The chemical problem on this bacterial transcriptional regulatory protein is a mixed surface. Aromatic and aliphatic side chains lie among charged ones on a largely helical site, so a binder has to cover the nonpolar parts while accommodating the charges beside them.

Target sequence: MRGTSLSDIARDAGVQRGSLYNAFGSKEALFLQAYERYAGDYLLALQKALGAGSLRKRLTAFFDLTIVNFRSGSPPRGCPTTRGLMELGAVEGEGLDEDARQAFANLISRITALVQDTLSAGAKRGEFNGNPAVAALHIITVTRGLAVLERAFGDDAQLRKIASHTIDLVLGKAGG

Starting minibinder, 63 residues: PTFLDYLLEALDEAFEAIGDDDDDDESSFEEYLRRLASFAKEFGFEIDEDEIEERLERRLRRR

Predicted structure:
């Protein structure tokens, strides 16, 4: 419902907003504030990793930073954004769960755009002959799989082999 | 920084913005931090309880 808050929905259903707010109110707002700053810092780091060198160097640095991000922290590991999207689903909703879903999806979309822009620039320099939009989606799809595999097995060498293989597929082998 | 760092920063800013009242103690901060961390876990963000304890202890020693 456009403009409808959790308070309005709870009141209509005979549920007092107080009990919903105690469970999720200002905690959800503070969480999203923390998440947005995390996402912003992460995007800046990815942009820097994609910033210089040959297209192969840029994509290698992107995957390196991505894998380091999945492995950071003392358990747990993986990508919180990917896990958050899996918990909430992809379908639009209302209220604070929808705000969280949109924040998570927005980060993935912005990362995809950074990779697509990088591939487009490489295409202009003759370093890439594919479709930048499709190749960016391919790369992002692989990164979501890397998050799951890191969570399941924690095998750094495996993740890096997949990344290297993906770059080779996207750019063509050494003859590229 | 870990995601816990971002949670701590958001909470510090929130407490600063509303102006700590006379019963502003580490109990209230700790309670909100633990509730915030529990909420983050429901979205799939994992927060290490031992790390929370370490940060709260470090915070007390600095105050």
């Amino acid at each position: 419902m456009r403009g409808t808050s959790l308070s309005d929905i709870a009141r209509d259903a005979g549920v007092q907003r107080g009990s919903l707010y105690n469970a999720f109110g200002s905690k959800e707002a503070l969480f999203l504030q923390a998440y947005e700053r995390y996402a912003g810092d992460y995007l800046l780091a990815l942009q820097k990793a994609l910033g210089a060198g040959s297209l192969r160097k840029r994509l290698t640095a992107f995957f390196d930073l991505t894998i380091v991000n999945f492995r950071s922290g003392s358990p747990p590991r993986g990508c919180p954004t990917t896990r958050g999207l899996m918990e909430l689903g992809a379908v639009e909703g209302e209220g604070l769960d929808e705000d969280a879903r949109q924040a998570f999806a927005n980060l993935i979309s912005r990362i995809t755009a950074l990779v697509q822009d990088t591939l487009s620039a490489g295409a202009k320099r003759g370093e890439f002959n594919g479709n930048p939009a499709v190749a960016a989606l391919h790369i992002i799809t692989v990164t979501r799989g890397l998050a799951v595999l890191e969570r399941a097995f924690g095998d750094d060498a495996q993740l890096r082999k997949i990344a290297s293989h993906t770059i080779d597929l996207v750019l063509g082998k050494a003859g590229g | 920084p870990t995601f816990l760092d971002y949670l701590l920063e958001a909470l510090d800013e929130a407490f600063e913005a509303i102006g700590d009242d006379d019963d502003d103690d580490e109990s209230s901060f700790e309670e909100y931090l633990r509730r915030l961390a529990s909420f983050a876990k429901e979205f799939g963000f994992e927060i290490d309880e031992d790390e929370i304890e370490e940060r709260l202890e470090r915070r007390l020693r600095r105050r």

Nothing here is measured in a lab: the structures are predictions, and each effect is called from a model's score for the interface.

At the start, the binder's first helix lies along the target's L30 to D41. Its second helix and the following loop gather around the target's F31. Each candidate makes two substitutions in the current lead and is compared with it.

The first candidate carries E9Q and A10Q. Binder E9 forms a salt bridge with the target's R37, and A10 touches its Q33. Predicted affinity decreases. Both glutamines hydrogen-bond to R37, and Q10 also to Q33, but the salt bridge is gone, as is binder E13's hydrogen bond to Q33. Neutral hydrogen bonds may be a poor exchange for a charge pair here.

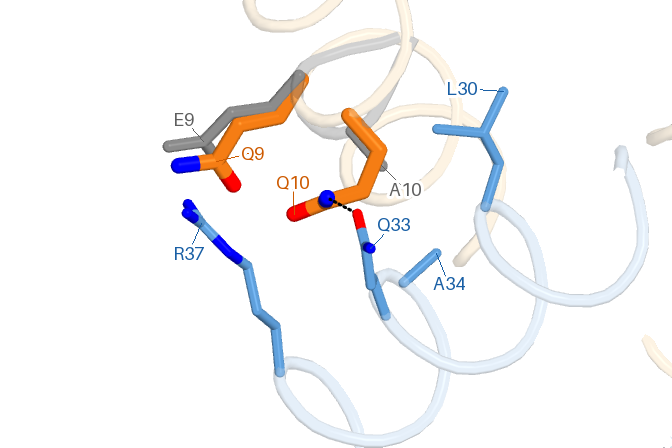
E9Q and A10Q by the target's Q33 and R37, with the old binder overlaid, old side chains gray, new ones orange and target residues blue. Here and below, any dashes link polar atoms that lie close in one sampled model; some don't hold up in repeat predictions, and the text doesn't count them.

A10V revisits the alanine beside the target's Q33, together with I18L, where the isoleucine has no consistent contact. This candidate is superior by the score and becomes the current lead. V10 reaches the target's L30, Q33, A34 and R37, while L18 meets its R17, L20 and Y21. Added nonpolar contact at either position could explain the gain, which comes despite E13 again losing its bond to Q33.

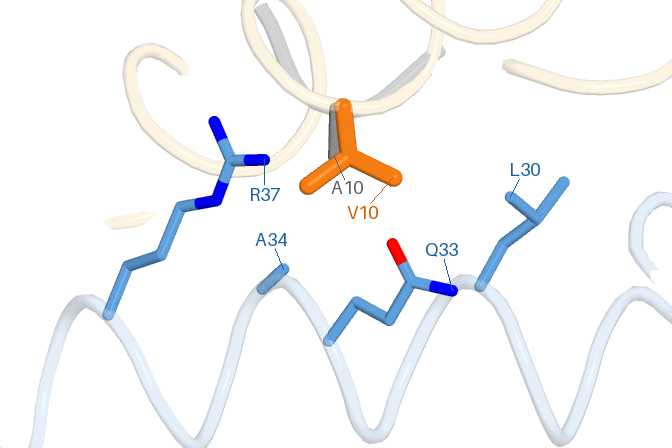
A10V among the target's L30, Q33, A34 and R37, with the old binder overlaid.

E13R reverses a charge that pairs with the target's R37, and A17M lengthens a side chain that has no regular partner. The pair is expected to hurt. R13 puts a positive charge near R37, binder V10 loses touch with that arginine, and M17 only grazes the target's A23. Repulsion in place of attraction is the likely cause.

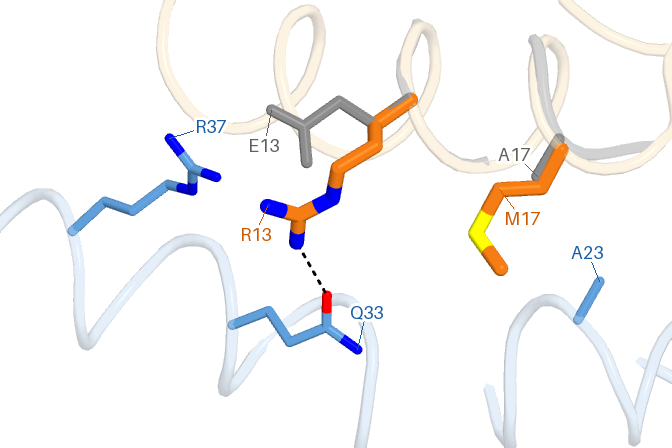
E13R and A17M with the target's A23, Q33 and R37, the old binder overlaid.

On the second helix come R35E and F39Y. Binder R35 lies against the target's like-charged K27, and F39 contacts its E28 and F31. Predicted affinity increases, and the current lead now carries both, along with V10 and L18. E35 hydrogen-bonds to the target's Y21, and Y39 adds K27 to the old ring's contacts. Binder A14 and E46 also pick up the target's L20 and P76, respectively. Relief of repulsion is plausible, though the tyrosine may share the credit.

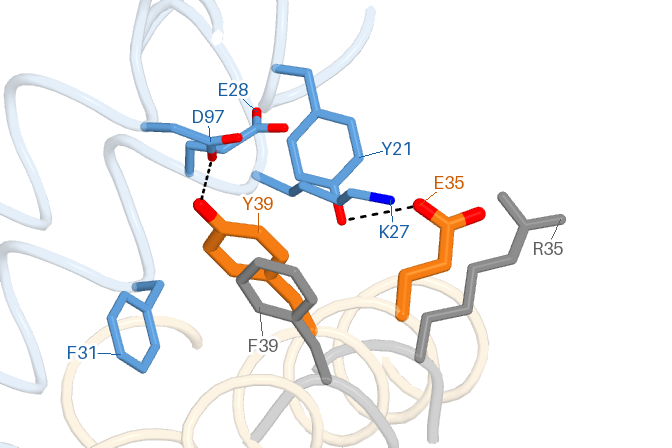
R35E and F39Y near the target's Y21, K27, E28 and F31.

S28Q and F29Y alter two binder residues with no lasting target contact. The score is essentially level, so the lead stands. Q28 skims the target's L20 and Y29 finds no partner. The binder resettles, gaining contacts with the target's F24 and A34 and losing some with L20 and P76, changes that may offset each other.

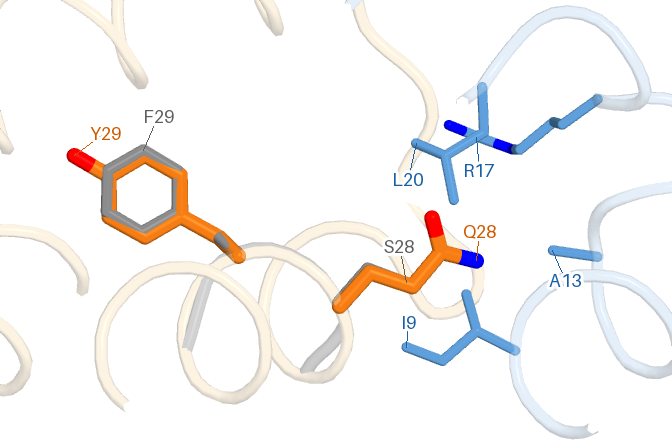
S28Q and F29Y with the target's R17 and L20, the old binder overlaid.

Next are E35Q, at the hydrogen bond to the target's Y21, and L36F, at a leucine that rests against its K27, L30 and F31. This candidate is far inferior by the score. Q35 keeps the hydrogen bond, but F36 no longer reaches F31, and the contacts of binder A14 with L20 and E46 with P76 disappear. The rigid ring may fit poorly, and the lost negative charge may add to the cost.

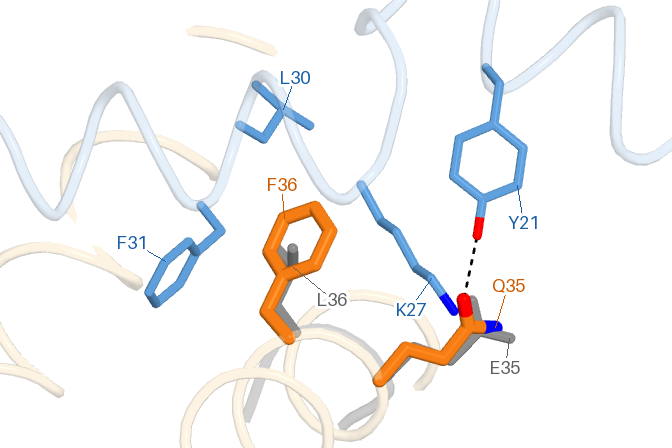
E35Q and L36F beside the target's Y21, K27, L30 and F31.

S28Q returns, now with Y32L, which replaces a ring lying against the target's L20 and Y21. Predicted affinity holds steady. In a repositioned binder, Q28 meets the target's Q16 and L20, L32 meets F24, and E35 pairs with R17. This end of the site seems to accept more than one arrangement.

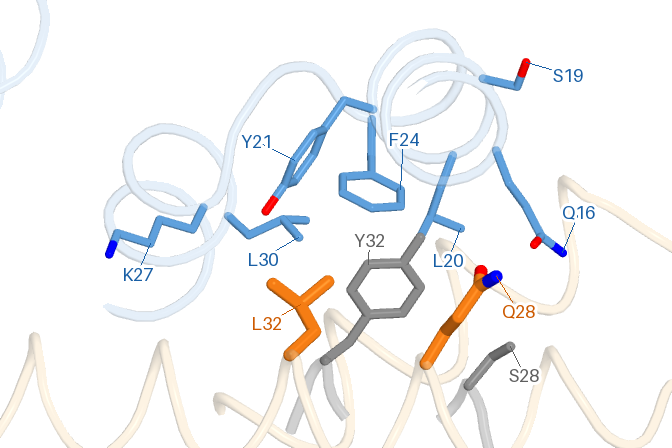
S28Q and Y32L near the target's Q16, L20, Y21 and F24.

E49D and I52V shorten two residues of the binder's third helix, neither in sustained contact with the target. The expected effect is neutral. The new side chains also stay clear of the interface, which probably explains it.

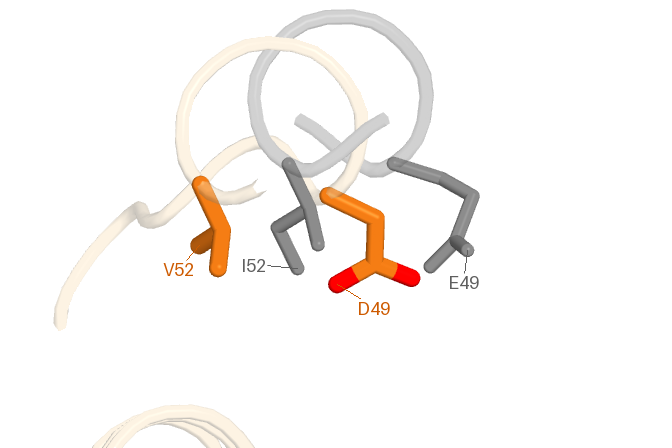
E49D and I52V, with no target residue near enough to be drawn.

T2S and A17S put serines at two more positions that lack a dependable partner. The score hardly moves. S2 brushes the target's R77 and S17 touches its F24, apparently too peripheral to matter.

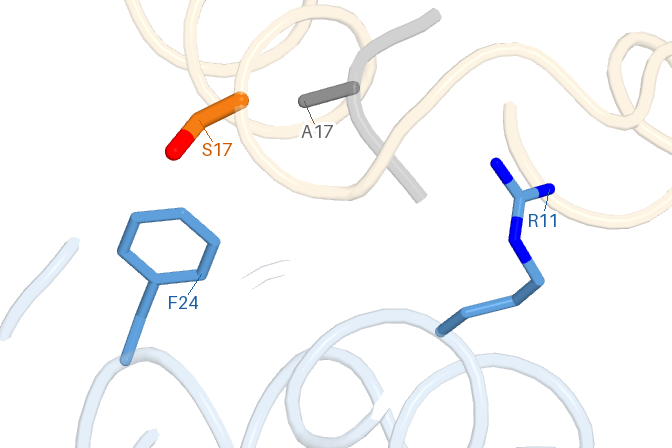
A17S with the target's R11 and F24.

In the loop after the second helix, G44L replaces a glycine just within reach of the target's P80 and R83. F45M removes a ring that contacts the target's F31, Y35, Y38 and P80. Predicted affinity decreases sharply. The binder moves, L44 leans on R83, and M45 keeps F31 and P80 but loses both tyrosines. Methionine probably cannot fill this aromatic cluster, and the loop may also need glycine's backbone freedom.

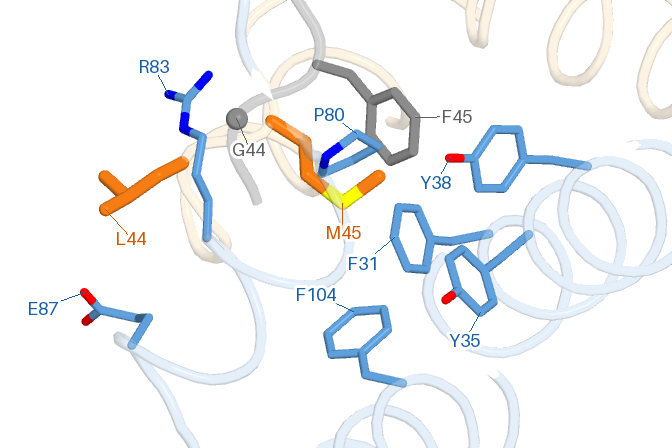
G44L and F45M among the target's F31, Y35, Y38, P80 and R83.

Y32W enlarges the ring by the target's L20 and Y21, while E35D shortens the acid bonded to Y21. The candidate is on a par with the lead by the score. W32 lies instead against the target's S26, K27 and L30. D35 loses the hydrogen bond and just reaches K27, and binder E46 gains a salt bridge to R77. The bond to Y21 therefore looks dispensable, at least with a negative charge retained.

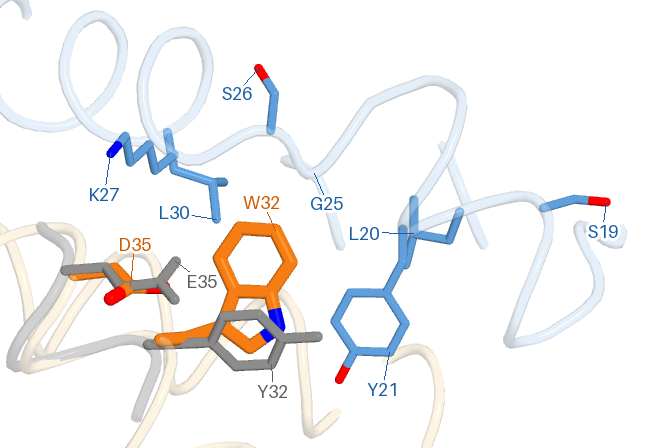
Y32W and E35D near the target's L20, Y21, S26, K27 and L30.

F3L is paired with E13W. Binder F3 nestles against the target's F31, A34, Y35 and Y38, and E13 is salt-bridged to R37. Together they are expected to hurt. L3 loses Y38 and only skims the other three, while W13 makes glancing contact with R37. Either the thinner packing or the missing charge pair could be responsible.

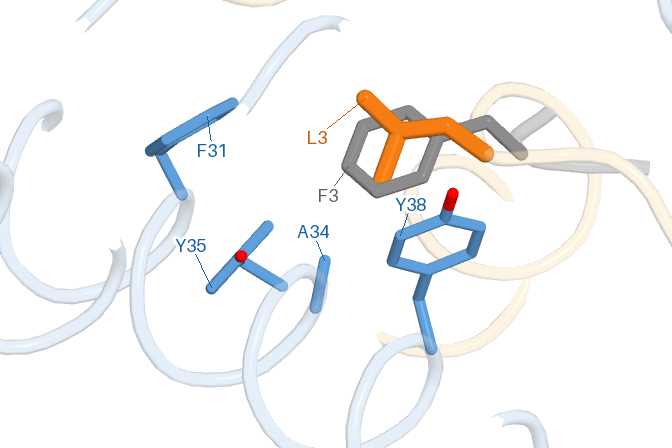
F3L facing the target's F31, A34, Y35 and Y38.

D21I changes a loop residue in faint contact with the target's R17, and L36F again replaces the leucine against K27, L30 and F31. Predicted affinity decreases. I21 finds no partner. F36 keeps all three neighbors this time, but the binder sits differently: its A14 and F15 leave the target's L20, and its E35 leaves Y21. Two setbacks sharing L36F suggest that the ring is awkward here, though neither isolates it.

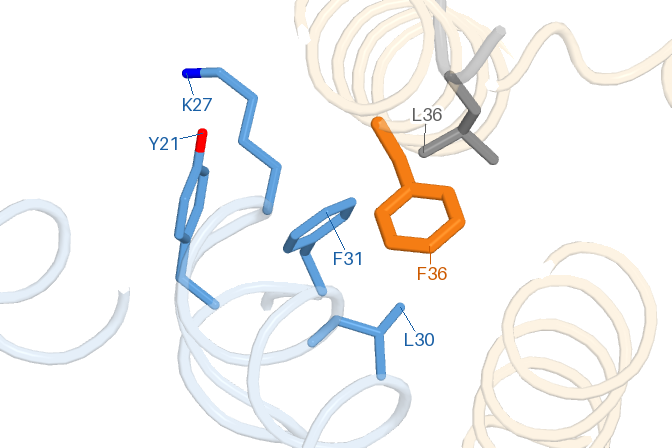
L36F with the target's Y21, K27, L30 and F31.

A14R replaces an alanine against the target's L20 and F24, and Y32L again removes the ring by L20 and Y21. The score shows no real difference. R14 hydrogen-bonds to the target's Q33 and the backbone of F24, and L32 touches Y21, F24 and L30. As the binder adjusts, its V10 leaves L30 and its F15 and L18 leave L20, perhaps cancelling the new bonds.

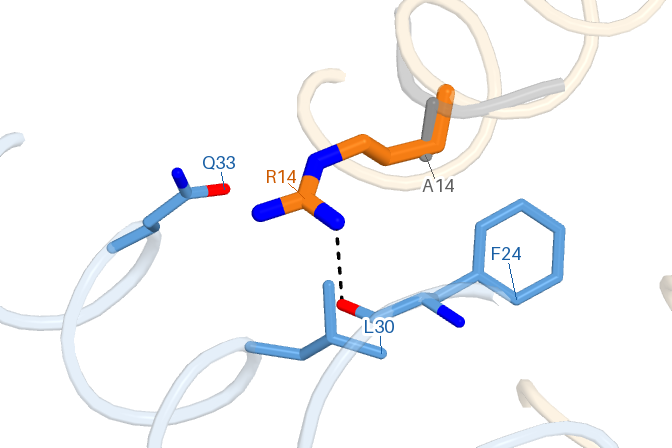
A14R near the target's F24, L30 and Q33, with the old binder overlaid.

A14I puts a branched side chain at the same spot by L20 and F24, and D21E lengthens the acid near the target's R17. Predicted affinity is about unchanged. I14 keeps both neighbors and adds the target's L6, while E21 has no partner. Binder V10, F15 and L18 lose the same contacts as in the previous candidate, so bulk at position 14 seems only to redistribute the packing.

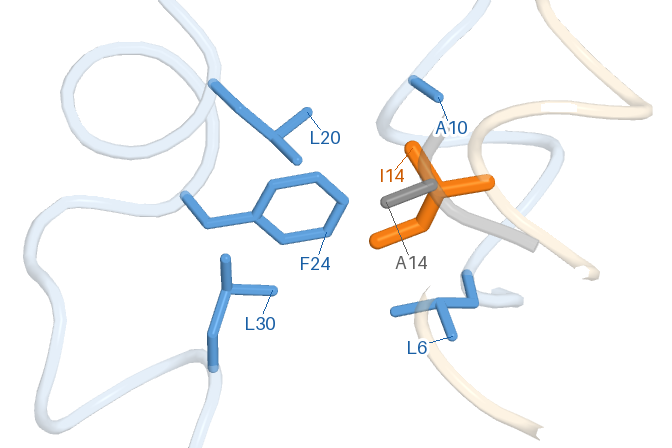
A14I among the target's L6, L20 and F24.

A17W places a large ring where alanine has no fixed contact, and L36K puts a charge in place of the leucine against the target's K27, L30 and F31. The pair is expected to hurt badly. W17 reaches the target's L6, S7, L20 and F24, but K36 loses F31, and the displaced binder's A14, F15 and Y32 all leave L20. Lysine probably suits neither the nonpolar patch nor the neighboring K27, and the tryptophan may also crowd the interface.

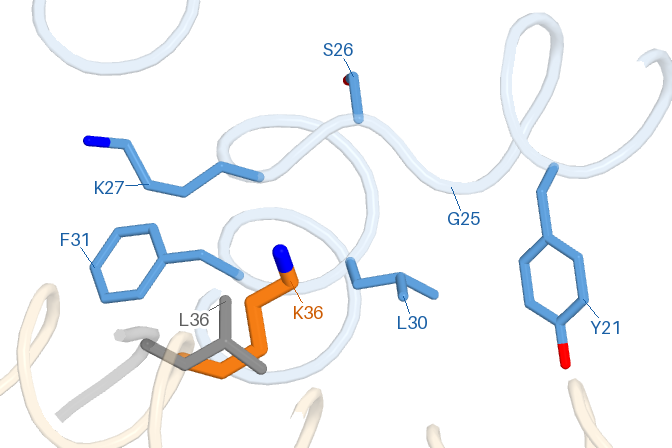
L36K beside the target's K27, L30 and F31.

E13D shortens the acid paired with the target's R37, and Y39V removes the ring against its K27, E28 and F31. By the score, this is a tie. D13 keeps the salt bridge, and V39 keeps K27 and F31 while giving up E28. Charge seems to matter more than length at position 13, and position 39 appears not to need a ring.

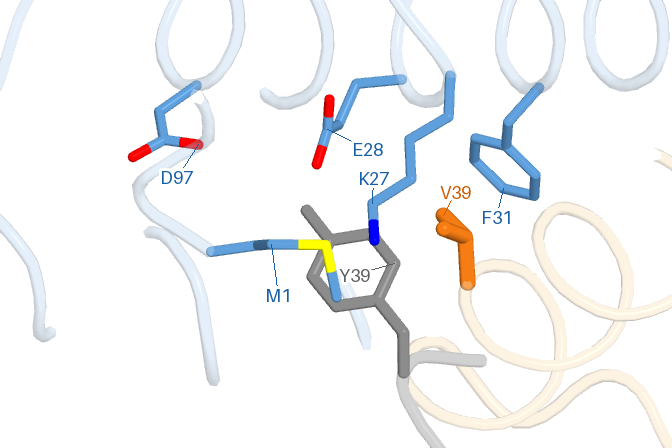
Y39V near the target's K27, E28 and F31.

E13Y removes the acid that pairs with the target's R37, while G44R replaces the glycine at the fringe of P80 and R83. The candidate is inferior by the score. Y13 scarcely reaches R37, and R44 lies against the like-charged R83. Both changes plausibly worsen the electrostatics, and their shares cannot be separated.

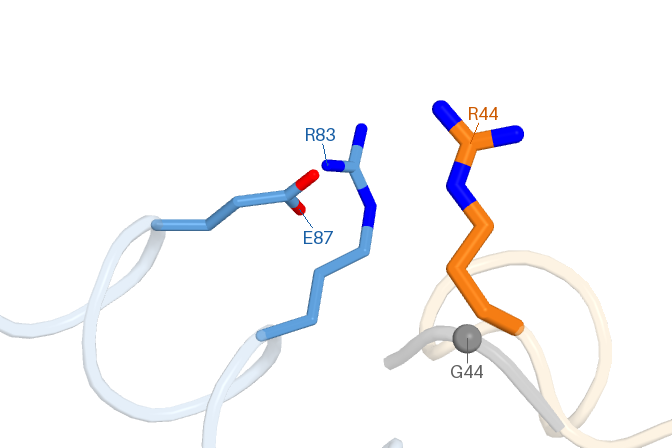
G44R with the target's R83 and E87.

The best design overall carries A10V, I18L, R35E and F39Y. It is far superior to the start by the score, and its interface is predicted with confidence.

Final sequence: PTFLDYLLEVLDEAFEALGDDDDDDESSFEEYLRELASYAKEFGFEIDEDEIEERLERRLRRR

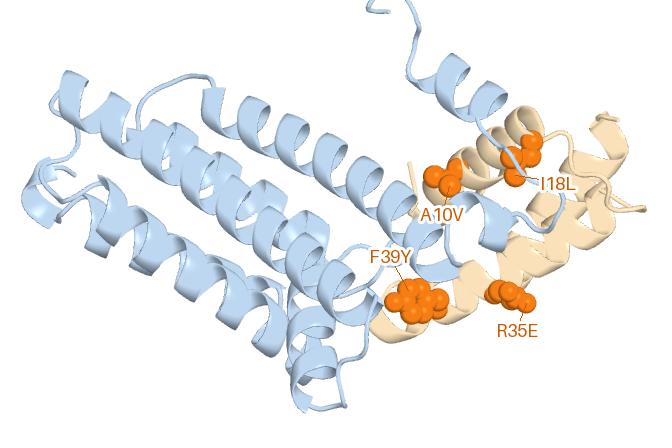
The final complex, with the target pale blue, the binder pale orange and side chains that differ from the start as orange spheres.

The predictions favor a nonpolar core around the target's F31, made from binder F3, L36, A40, F43 and F45, with the rings at 3 and 45 also reaching the target's Y35 and Y38. Binder Y6 and F43 are never varied, so only their contacts speak for them: Y6 hydrogen-bonds to the target's D41, and F43 extends to its L88 and F104. Valine at 10 and leucine at 18 are favored together, covering the target's L30 and A34 and its L20 and F24.

Around that core, the predictions favor acids at binder positions 9 and 13, facing the target's R37, and an acid at 35, near its Y21 and K27. Positions 14, 32 and 39 tolerate different side chains, and the changes tried at 2, 28, 29, 49 and 52 make little difference.

Since every substitution is tested in a pair, the cautions are inferences. They are to avoid positive charge beside the target's K27, R37 or R83, phenylalanine or lysine at binder position 36, bulk in place of G44, and the loss of the rings at 3 and 45.